User: The target is a DUF1257 domain-containing protein from an unclassified Synechococcus.

Target sequence: MSHLSILPTALDDPERLQVVLQEQGYKVTRRTILFTLGSGHIPVEVLASKGSIRFGWRQLPGQQCLDLVTDLGHDAAHPFYQQLLSQIIRRYALHQAMTSIPGLQDQGYTVEAPQDFAVSR

Starting binder sequence: MSSRSAFENLPLTVRRRGRGSVTRADFDRFADEAEEFLRSLERILGPEEGRELFQHLTRAFERALQ

Folding the sequences together gives this model.
Amino acid sequence: MSHLSILPTALDDPERLQVVLQEQGYKVTRRTILFTLGSGHIPVEVLASKGSIRFGWRQLPGQQCLDLVTDLGHDAAHPFYQQLLSQIIRRYALHQAMTSIPGLQDQGYTVEAPQDFAVSR
Amino acid sequence: MSSRSAFENLPLTVRRRGRGSVTRADFDRFADEAEEFLRSLERILGPEEGRELFQHLTRAFERALQ
Repeated sequence: MSHLSILPTALDDPERLQVVLQEQGYKVTRRTILFTLGSGHIPVEVLASKGSIRFGWRQLPGQQCLDLVTDLGHDAAHPFYQQLLSQIIRRYALHQAMTSIPGLQDQGYTVEAPQDFAVSR
Repeated sequence: MSSRSAFENLPLTVRRRGRGSVTRADFDRFADEAEEFLRSLERILGPEEGRELFQHLTRAFERALQ
């Protein structure tokens, strides 16, 4: 049923990714191994787990962006998992927008959003 | 139906720490670098959601220009 899936992403900041994942309730482990059913193990820069759900992000040498690593196989296209990944990606982008405003990061400005803001389902 | 915007009604607020409000010069600096910032959001989210988030940020700046 499950098998390894590795997909490129545009995420290039594992520290931002860790913060976002922790805000979403994931346990995050850095520079570890994602163990898969029947496939062995994949080194990942970020591993997120919550219950039975595990998402990994791998950064190959010389690669700026992270690859998403999952052992979901065909289940990776399931709306439930896609919704979880979309929420992570949207929160990552929101965090970047709030903390990395061009020309203003070092000028003493804050961008705020309510903590309870929910992205659309 | 078309109302599945990821950031619909996102209430961003831009504030200047310390004294004073956001100035025209602050907005102009943001605007000068905005294209690269927009493209980064588009790479992360795709063109529709990336532009939507960018527009929310821009509107928050405009509201803060008082």

All structures and binding effects here are computational predictions, not experimental measurements.

The first candidate makes the replacements N9E, L10Y and L41N in the starting binder. Is it a stronger binder, a weaker one, or unchanged?

Model: A weaker binder, by prediction. Loop residue L10 lies against the target's L94 and F117, whereas tyrosine keeps L94 but trades F117 for R91. Position 9 also loses its faint touch on F117. In helix 1, N41 hydrogen-bonds to the target's Q96 while the binder's S40 stops doing so. Losing F117 may outweigh some packing gained elsewhere. The start remains the running best.

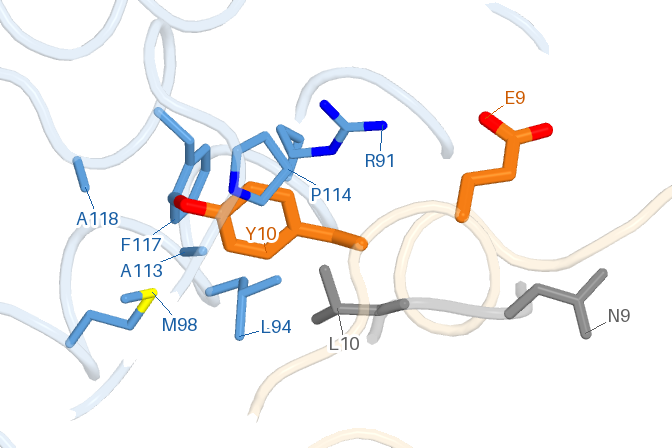
L10Y and N9E near the target's R91, L94 and F117, with old side chains gray, new ones orange and target residues blue. Only one of the repeated predictions is pictured each time, with dashes for its possible hydrogen bonds; the description keeps to bonds found in a majority of the models.

User: How would L12M, S40Q and F61G change the interaction with the target?

Model: They are predicted to weaken it greatly, leaving no reliable bound structure. In the running best, loop residue L12 rests on the target's V111, S40 bonds to its Q96, and F61 in helix 2 covers its I101 and L104. Glycine removes that ring and favors helices poorly, a plausible cause that is not tested alone.

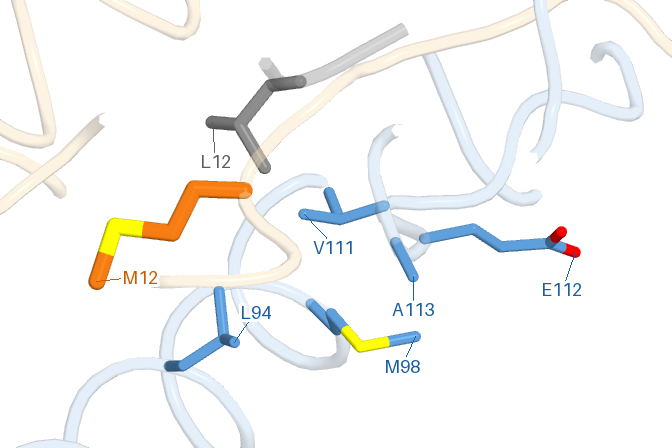
L12M beside the target's L94, M98 and V111.

User: Do L12Q and E33F raise binding?

Model: They don't; predicted binding drops sharply, and the binder cannot be placed with confidence. Glutamine puts a polar group where leucine meets the target's nonpolar V111. In helix 1, E33 touches the target's P102 and hydrogen-bonds to its G103 backbone, a bond that a phenylalanine side chain cannot make.

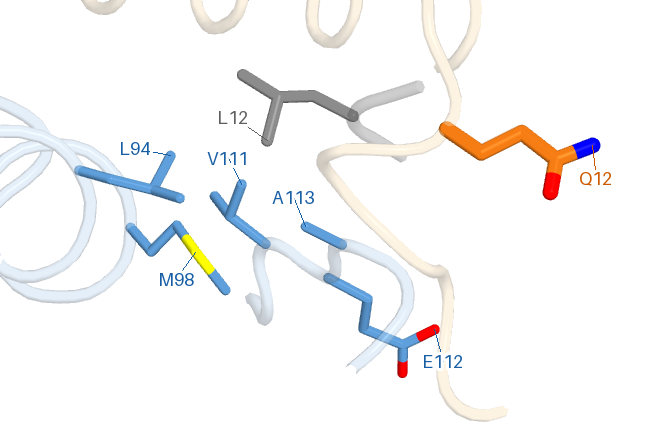
L12Q with the target's M98, V111 and A113.

User: How would you characterise the impact of T13E, I44F and L53V on the bound state?

Model: The modelled bound state is heavily destabilised, and its geometry is uncertain. Strand residue T13 pairs with the target's E112 through the backbone, so glutamate could bring like charges together. I44 meets the target's Y92 and A93, and L53 its A93, L94 and A97. A bulkier ring and a shorter valine may both fit that helical face badly.

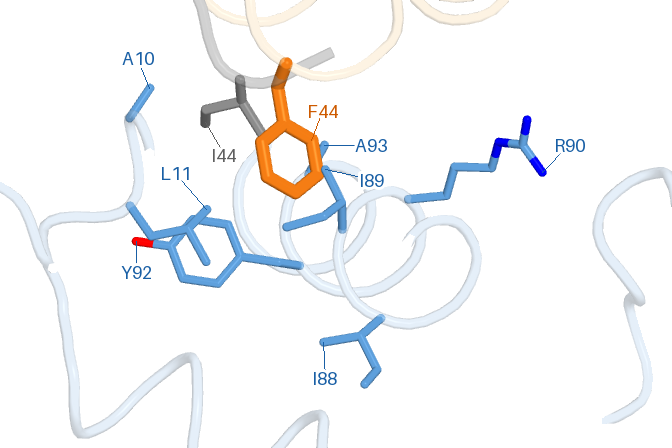
I44F near the target's I89, Y92 and A93.

User: Do R16Q and L53A strengthen the binder's hold on the target?

Model: No, predicted binding gets much weaker, with no dependable pose. R16, on the strand, lies along the target's Y109 and hydrogen-bonds to it, and glutamine has less reach. Alanine, like valine before it, shortens L53 in helix 2, which suggests that the patch around the target's A97 needs leucine's length.

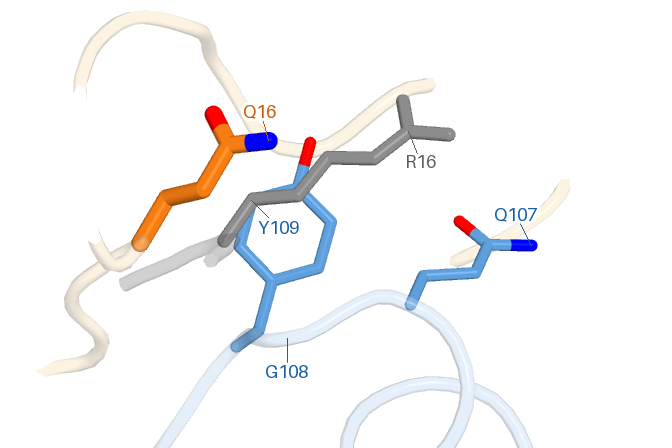
R16Q beside the target's Q107, G108 and Y109.

User: Sort the candidate with E8V, L10F and P11L: stronger, weaker or no change?

Model: Far weaker in the prediction, which settles on no clear complex. All three loop residues approach the target's F117: E8 only grazes it, L10 also covers the target's L94, and P11 also meets its P114. Changing them together may reshape the loop, but their separate effects are unknown.

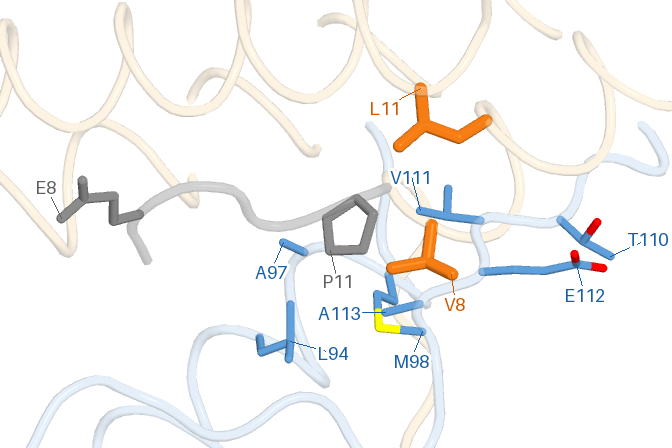
P11L and E8V with the target's L94, M98 and A113.

User: What would A6V and F37W do to the interaction?

Model: They would weaken it, according to the model. Valine keeps position 6 against the target's R90, though the binder's neighboring F7 loses that contact. F37 in helix 1 sits on the target's A97 and P102, while tryptophan leaves A97 for S100 and I101 and keeps P102. The larger ring may not seat as well.

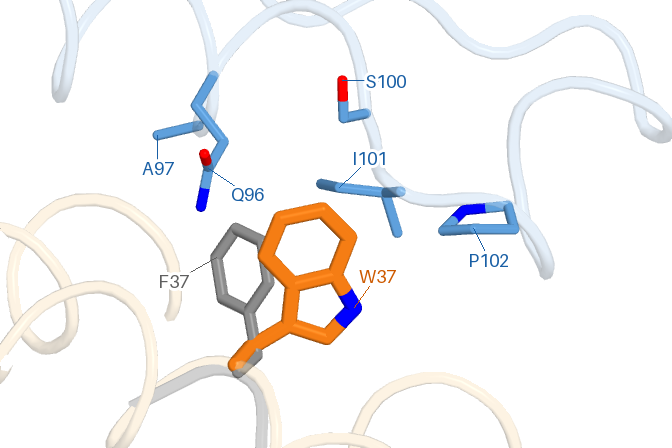
F37W among the target's A97, S100, I101 and P102.

User: Say whether L10W with L57T raises binding.

Model: It doesn't; computed binding is much lower. Like tyrosine, tryptophan at position 10 keeps the target's L94 but leaves F117, here turning toward R90 and R91. In helix 2, the smaller, more polar threonine loses L57's contact with the target's V111. Both losses of nonpolar packing could contribute.

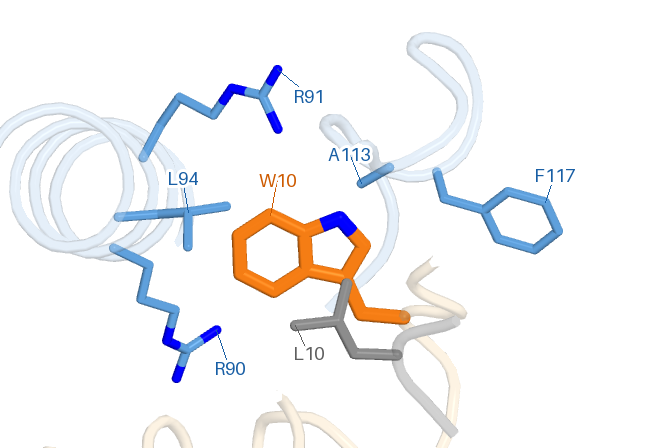
L10W near the target's R90, R91, L94 and F117.

User: How do E33D and E49V affect the bound state?

Model: They destabilise it in the prediction. Aspartate, one carbon shorter than E33, still touches the target's P102 but no longer bonds to its G103 backbone. E49 in helix 2 forms a salt bridge with the target's R90, which uncharged valine merely brushes. Reach and charge seem to matter here.

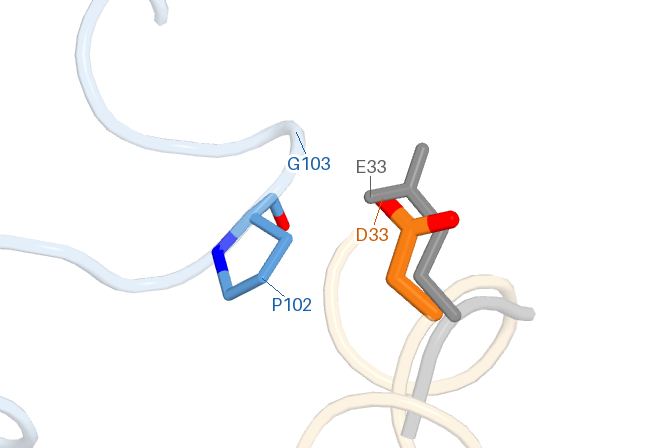
E33D beside the target's P102 and G103.

User: Does the binder hold on more tightly with F7M, L10F and L57N?

Model: No, its predicted hold is far weaker, and no trustworthy arrangement emerges. Methionine removes the ring that loop residue F7 lays against the target's R90, and position 10 again receives an aromatic side chain. Asparagine, like threonine, is probably too polar to stand in for L57 on the target's V111.

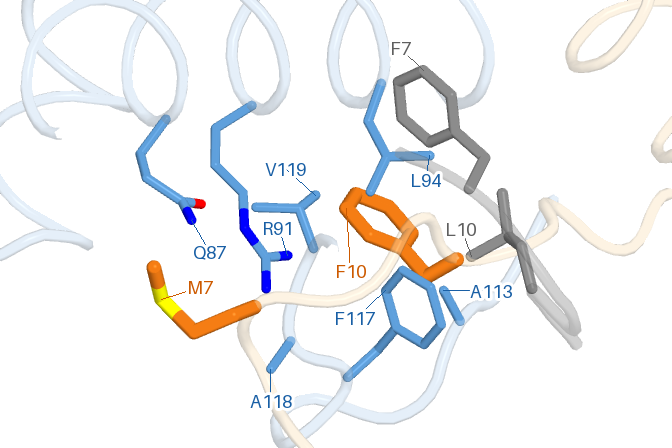
L10F and F7M near the target's R91, L94 and F117.

User: Where do D26H, F37Y and L45R belong: stronger, weaker or unchanged?

Model: Much weaker, as modelled, with the binder's position unresolved. All are in helix 1. D26 hydrogen-bonds to the target's Y109, and histidine changes both its shape and charge. Tyrosine adds a hydroxyl to F37's nonpolar contact. L45 nestles against the target's I89, R90 and A93, where arginine would bring a second positive charge close to R90.

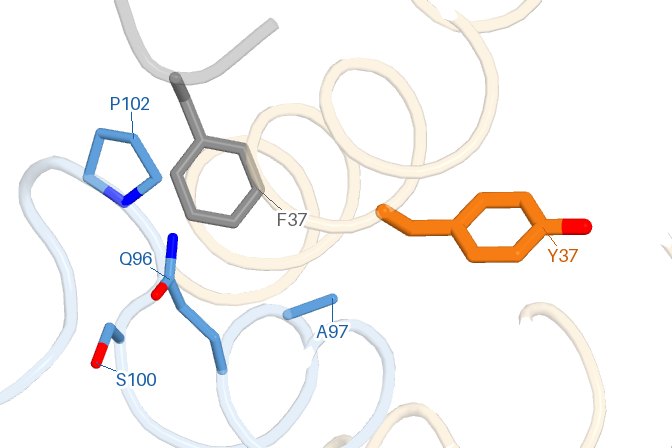
F37Y with the target's Q96, A97, S100 and P102.

User: How would R4I and L45Y alter the interaction?

Model: They are expected to weaken it severely, and no convincing complex forms. R4, in the opening loop, has no lasting contact with the target, so suspicion falls on L45Y. Tyrosine and arginine are both larger than leucine, and the space by the target's I89 and A93 may be too tight for either.

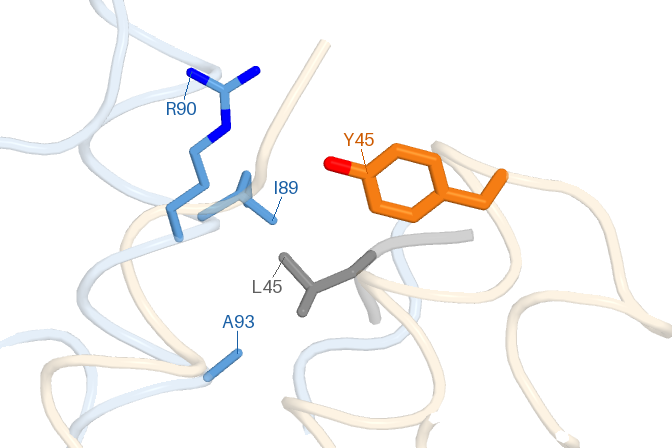
L45Y against the target's I89, R90 and A93.

User: Is binding raised by L10R and E49Y?

Model: It isn't; it falls steeply in the prediction, leaving the pose in doubt. Arginine places a charge where L10 meets the target's hydrophobic L94 and F117. Tyrosine, like valine earlier, cannot reproduce E49's salt bridge to the target's R90.

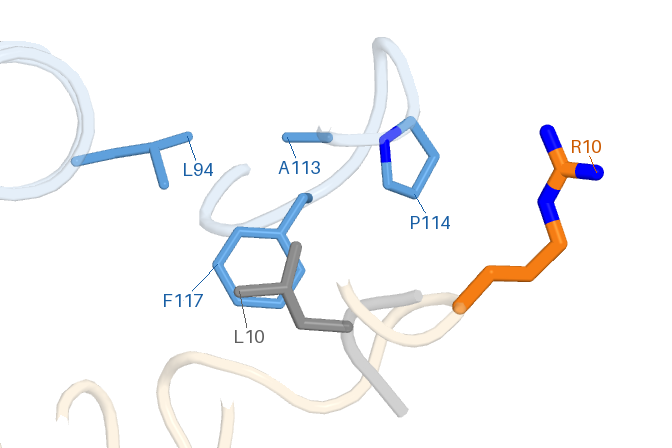
L10R near the target's L94, P114 and F117.

User: What is the impact of P11E and R15S on the bound state?

Model: The predicted bound state is stabilised. P11 packs against the target's P114 and F117, whereas glutamate only skims E112, A113 and P114. On the strand, S15 keeps the backbone hydrogen bond to the target's T110 but gives up R15's salt bridge to E112. The binder's R17 also stops packing against the target's G108. These losses do not explain the gain, and neither replacement is isolated. This candidate becomes the running best, carrying both forward.

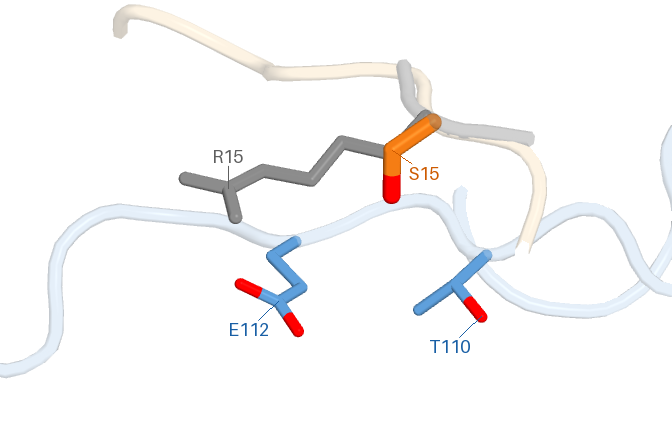
R15S beside the target's T110 and E112.

User: Do E8K, L10I and L45F strengthen the hold of this running best?

Model: No, modelled binding gets far weaker, without a credible pose. E8 only grazes the target's F117. Isoleucine branches closer to the backbone than L10 and may fit the target's L94 and F117 differently. Phenylalanine is another large substitute for L45, consistent with limited room by the target's A93.

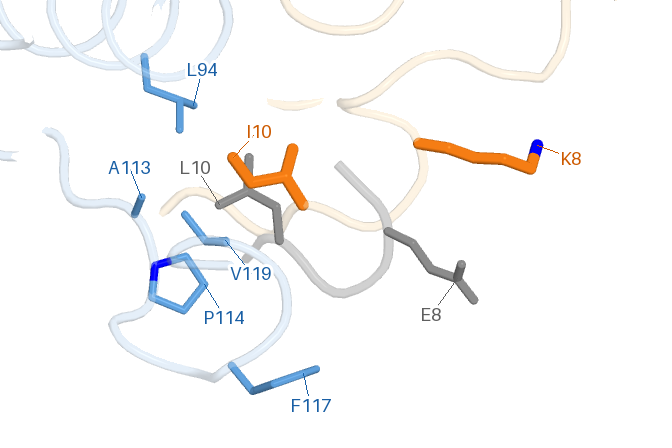
L10I and E8K near the target's L94, F117 and V119.

User: Does the candidate with L12H and E49D count as stronger, weaker or unchanged?

Model: Far weaker by prediction, with no well-defined binding mode. In the running best, L12 covers the target's V111 and A113, a nonpolar surface that probably suits histidine poorly. Aspartate keeps E49's charge but may be too short to pair well with the target's R90.

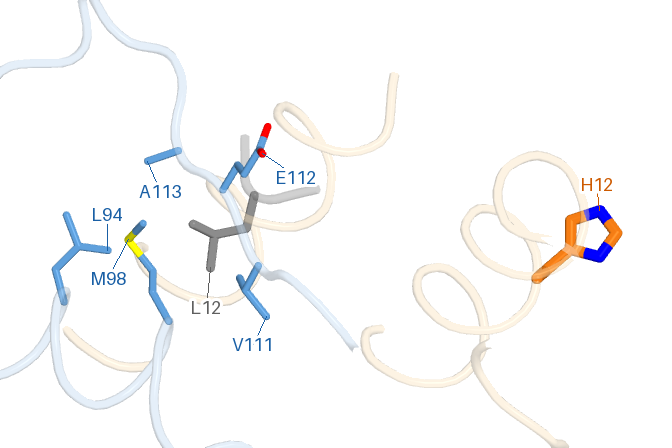
L12H with the target's M98, V111 and A113.

User: How would E11L and D26Y change the interaction?

Model: They would weaken it greatly, and the computed placement is unreliable. E11 makes only glancing contacts, which say little about leucine's effect there. D26 lies against the target's L104 and Y109 and hydrogen-bonds to the latter. Tyrosine, like histidine, may be too bulky to take over from this small acid.

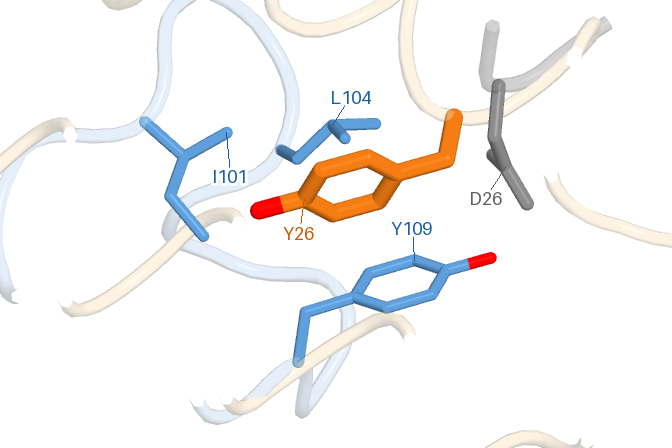
D26Y near the target's I101, L104 and Y109.

User: Say whether R4D and L12R raise binding.

Model: They don't; predicted binding is far lower, and no pose can be trusted. R4 makes no steady contact, while arginine at position 12 brings a charge to the target's V111 and A113. Methionine, glutamine and histidine there also accompany large losses, so leucine's shape may matter as well as its hydrophobicity.

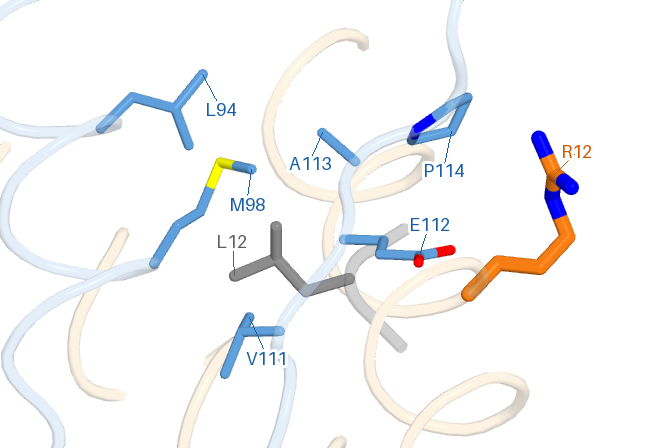
L12R beside the target's V111, E112 and A113.

User: How would you characterise the effect of F7W, E8K and A34S on the bound state?

Model: The bound state is predicted to be stabilised. F7 packs only against the target's R90, while tryptophan spans R90, L94 and F117. K8 loses E8's faint touch on F117, and S34 in helix 1 gains a slight one on the target's P102. The broader ring is the likeliest reason, though it is not tested alone. E8K also appears in a much weaker candidate, so its own effect is unclear. This candidate becomes the running best.

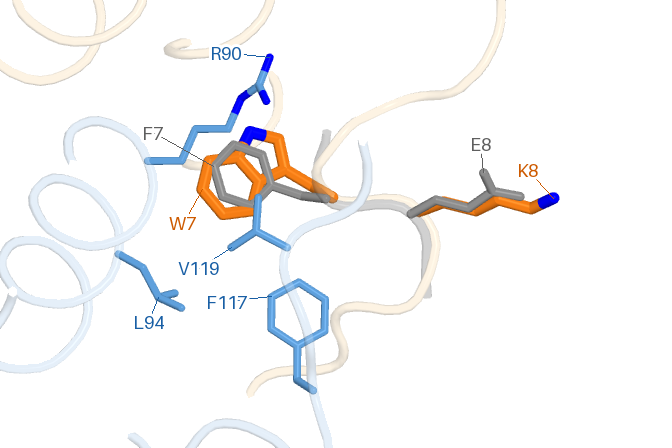
F7W and E8K near the target's R90, L94 and F117.

User: Which design is best overall?

Model: The running best, carrying F7W, E8K, P11E, R15S and A34S. It is predicted to bind far better than the start, with a confidently modelled interface.

Final binder sequence: MSSRSAWKNLELTVSRRGRGSVTRADFDRFADESEEFLRSLERILGPEEGRELFQHLTRAFERALQ

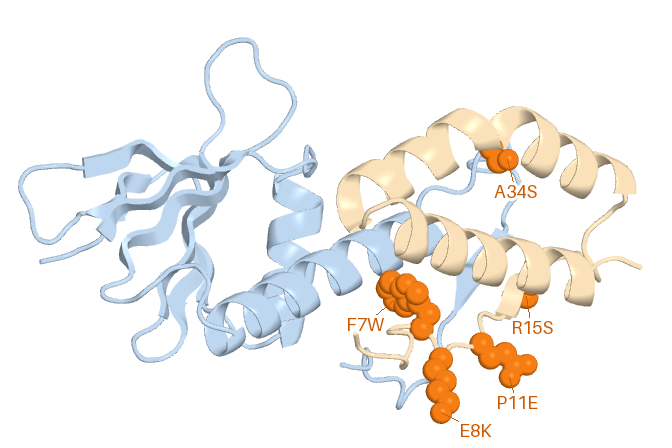
The whole final complex, with the target pale blue, the binder pale orange and side chains that differ from the start as orange spheres.

User: What does this target want from a binder?

Model: The predictions favor close nonpolar packing, although every candidate combines replacements, so preferences at single positions are inferred. In the binder's opening loop, they favor a broad aromatic W7 across the target's R90, L94 and F117, with leucine at 10 on L94 and F117 and at 12 on V111 and A113. From the helices, L45 and L53 fit the target's helix around A93, F37 covers its A97 and P102, L57 meets its V111, and F61 its I101 and L104.

They also favor keeping the backbone pairing of binder positions 13, 15 and 17 with the target's E112, T110 and G108, while the salt bridge from position 15 appears dispensable. The small acid D26 suits the target's Y109, and the longer E49 suits its R90.

They disfavor aromatic or charged residues at binder position 10, polar ones at 12 and 57, larger ones at 26, 37 and 45, shorter ones at 53, and shortening or neutralising E49.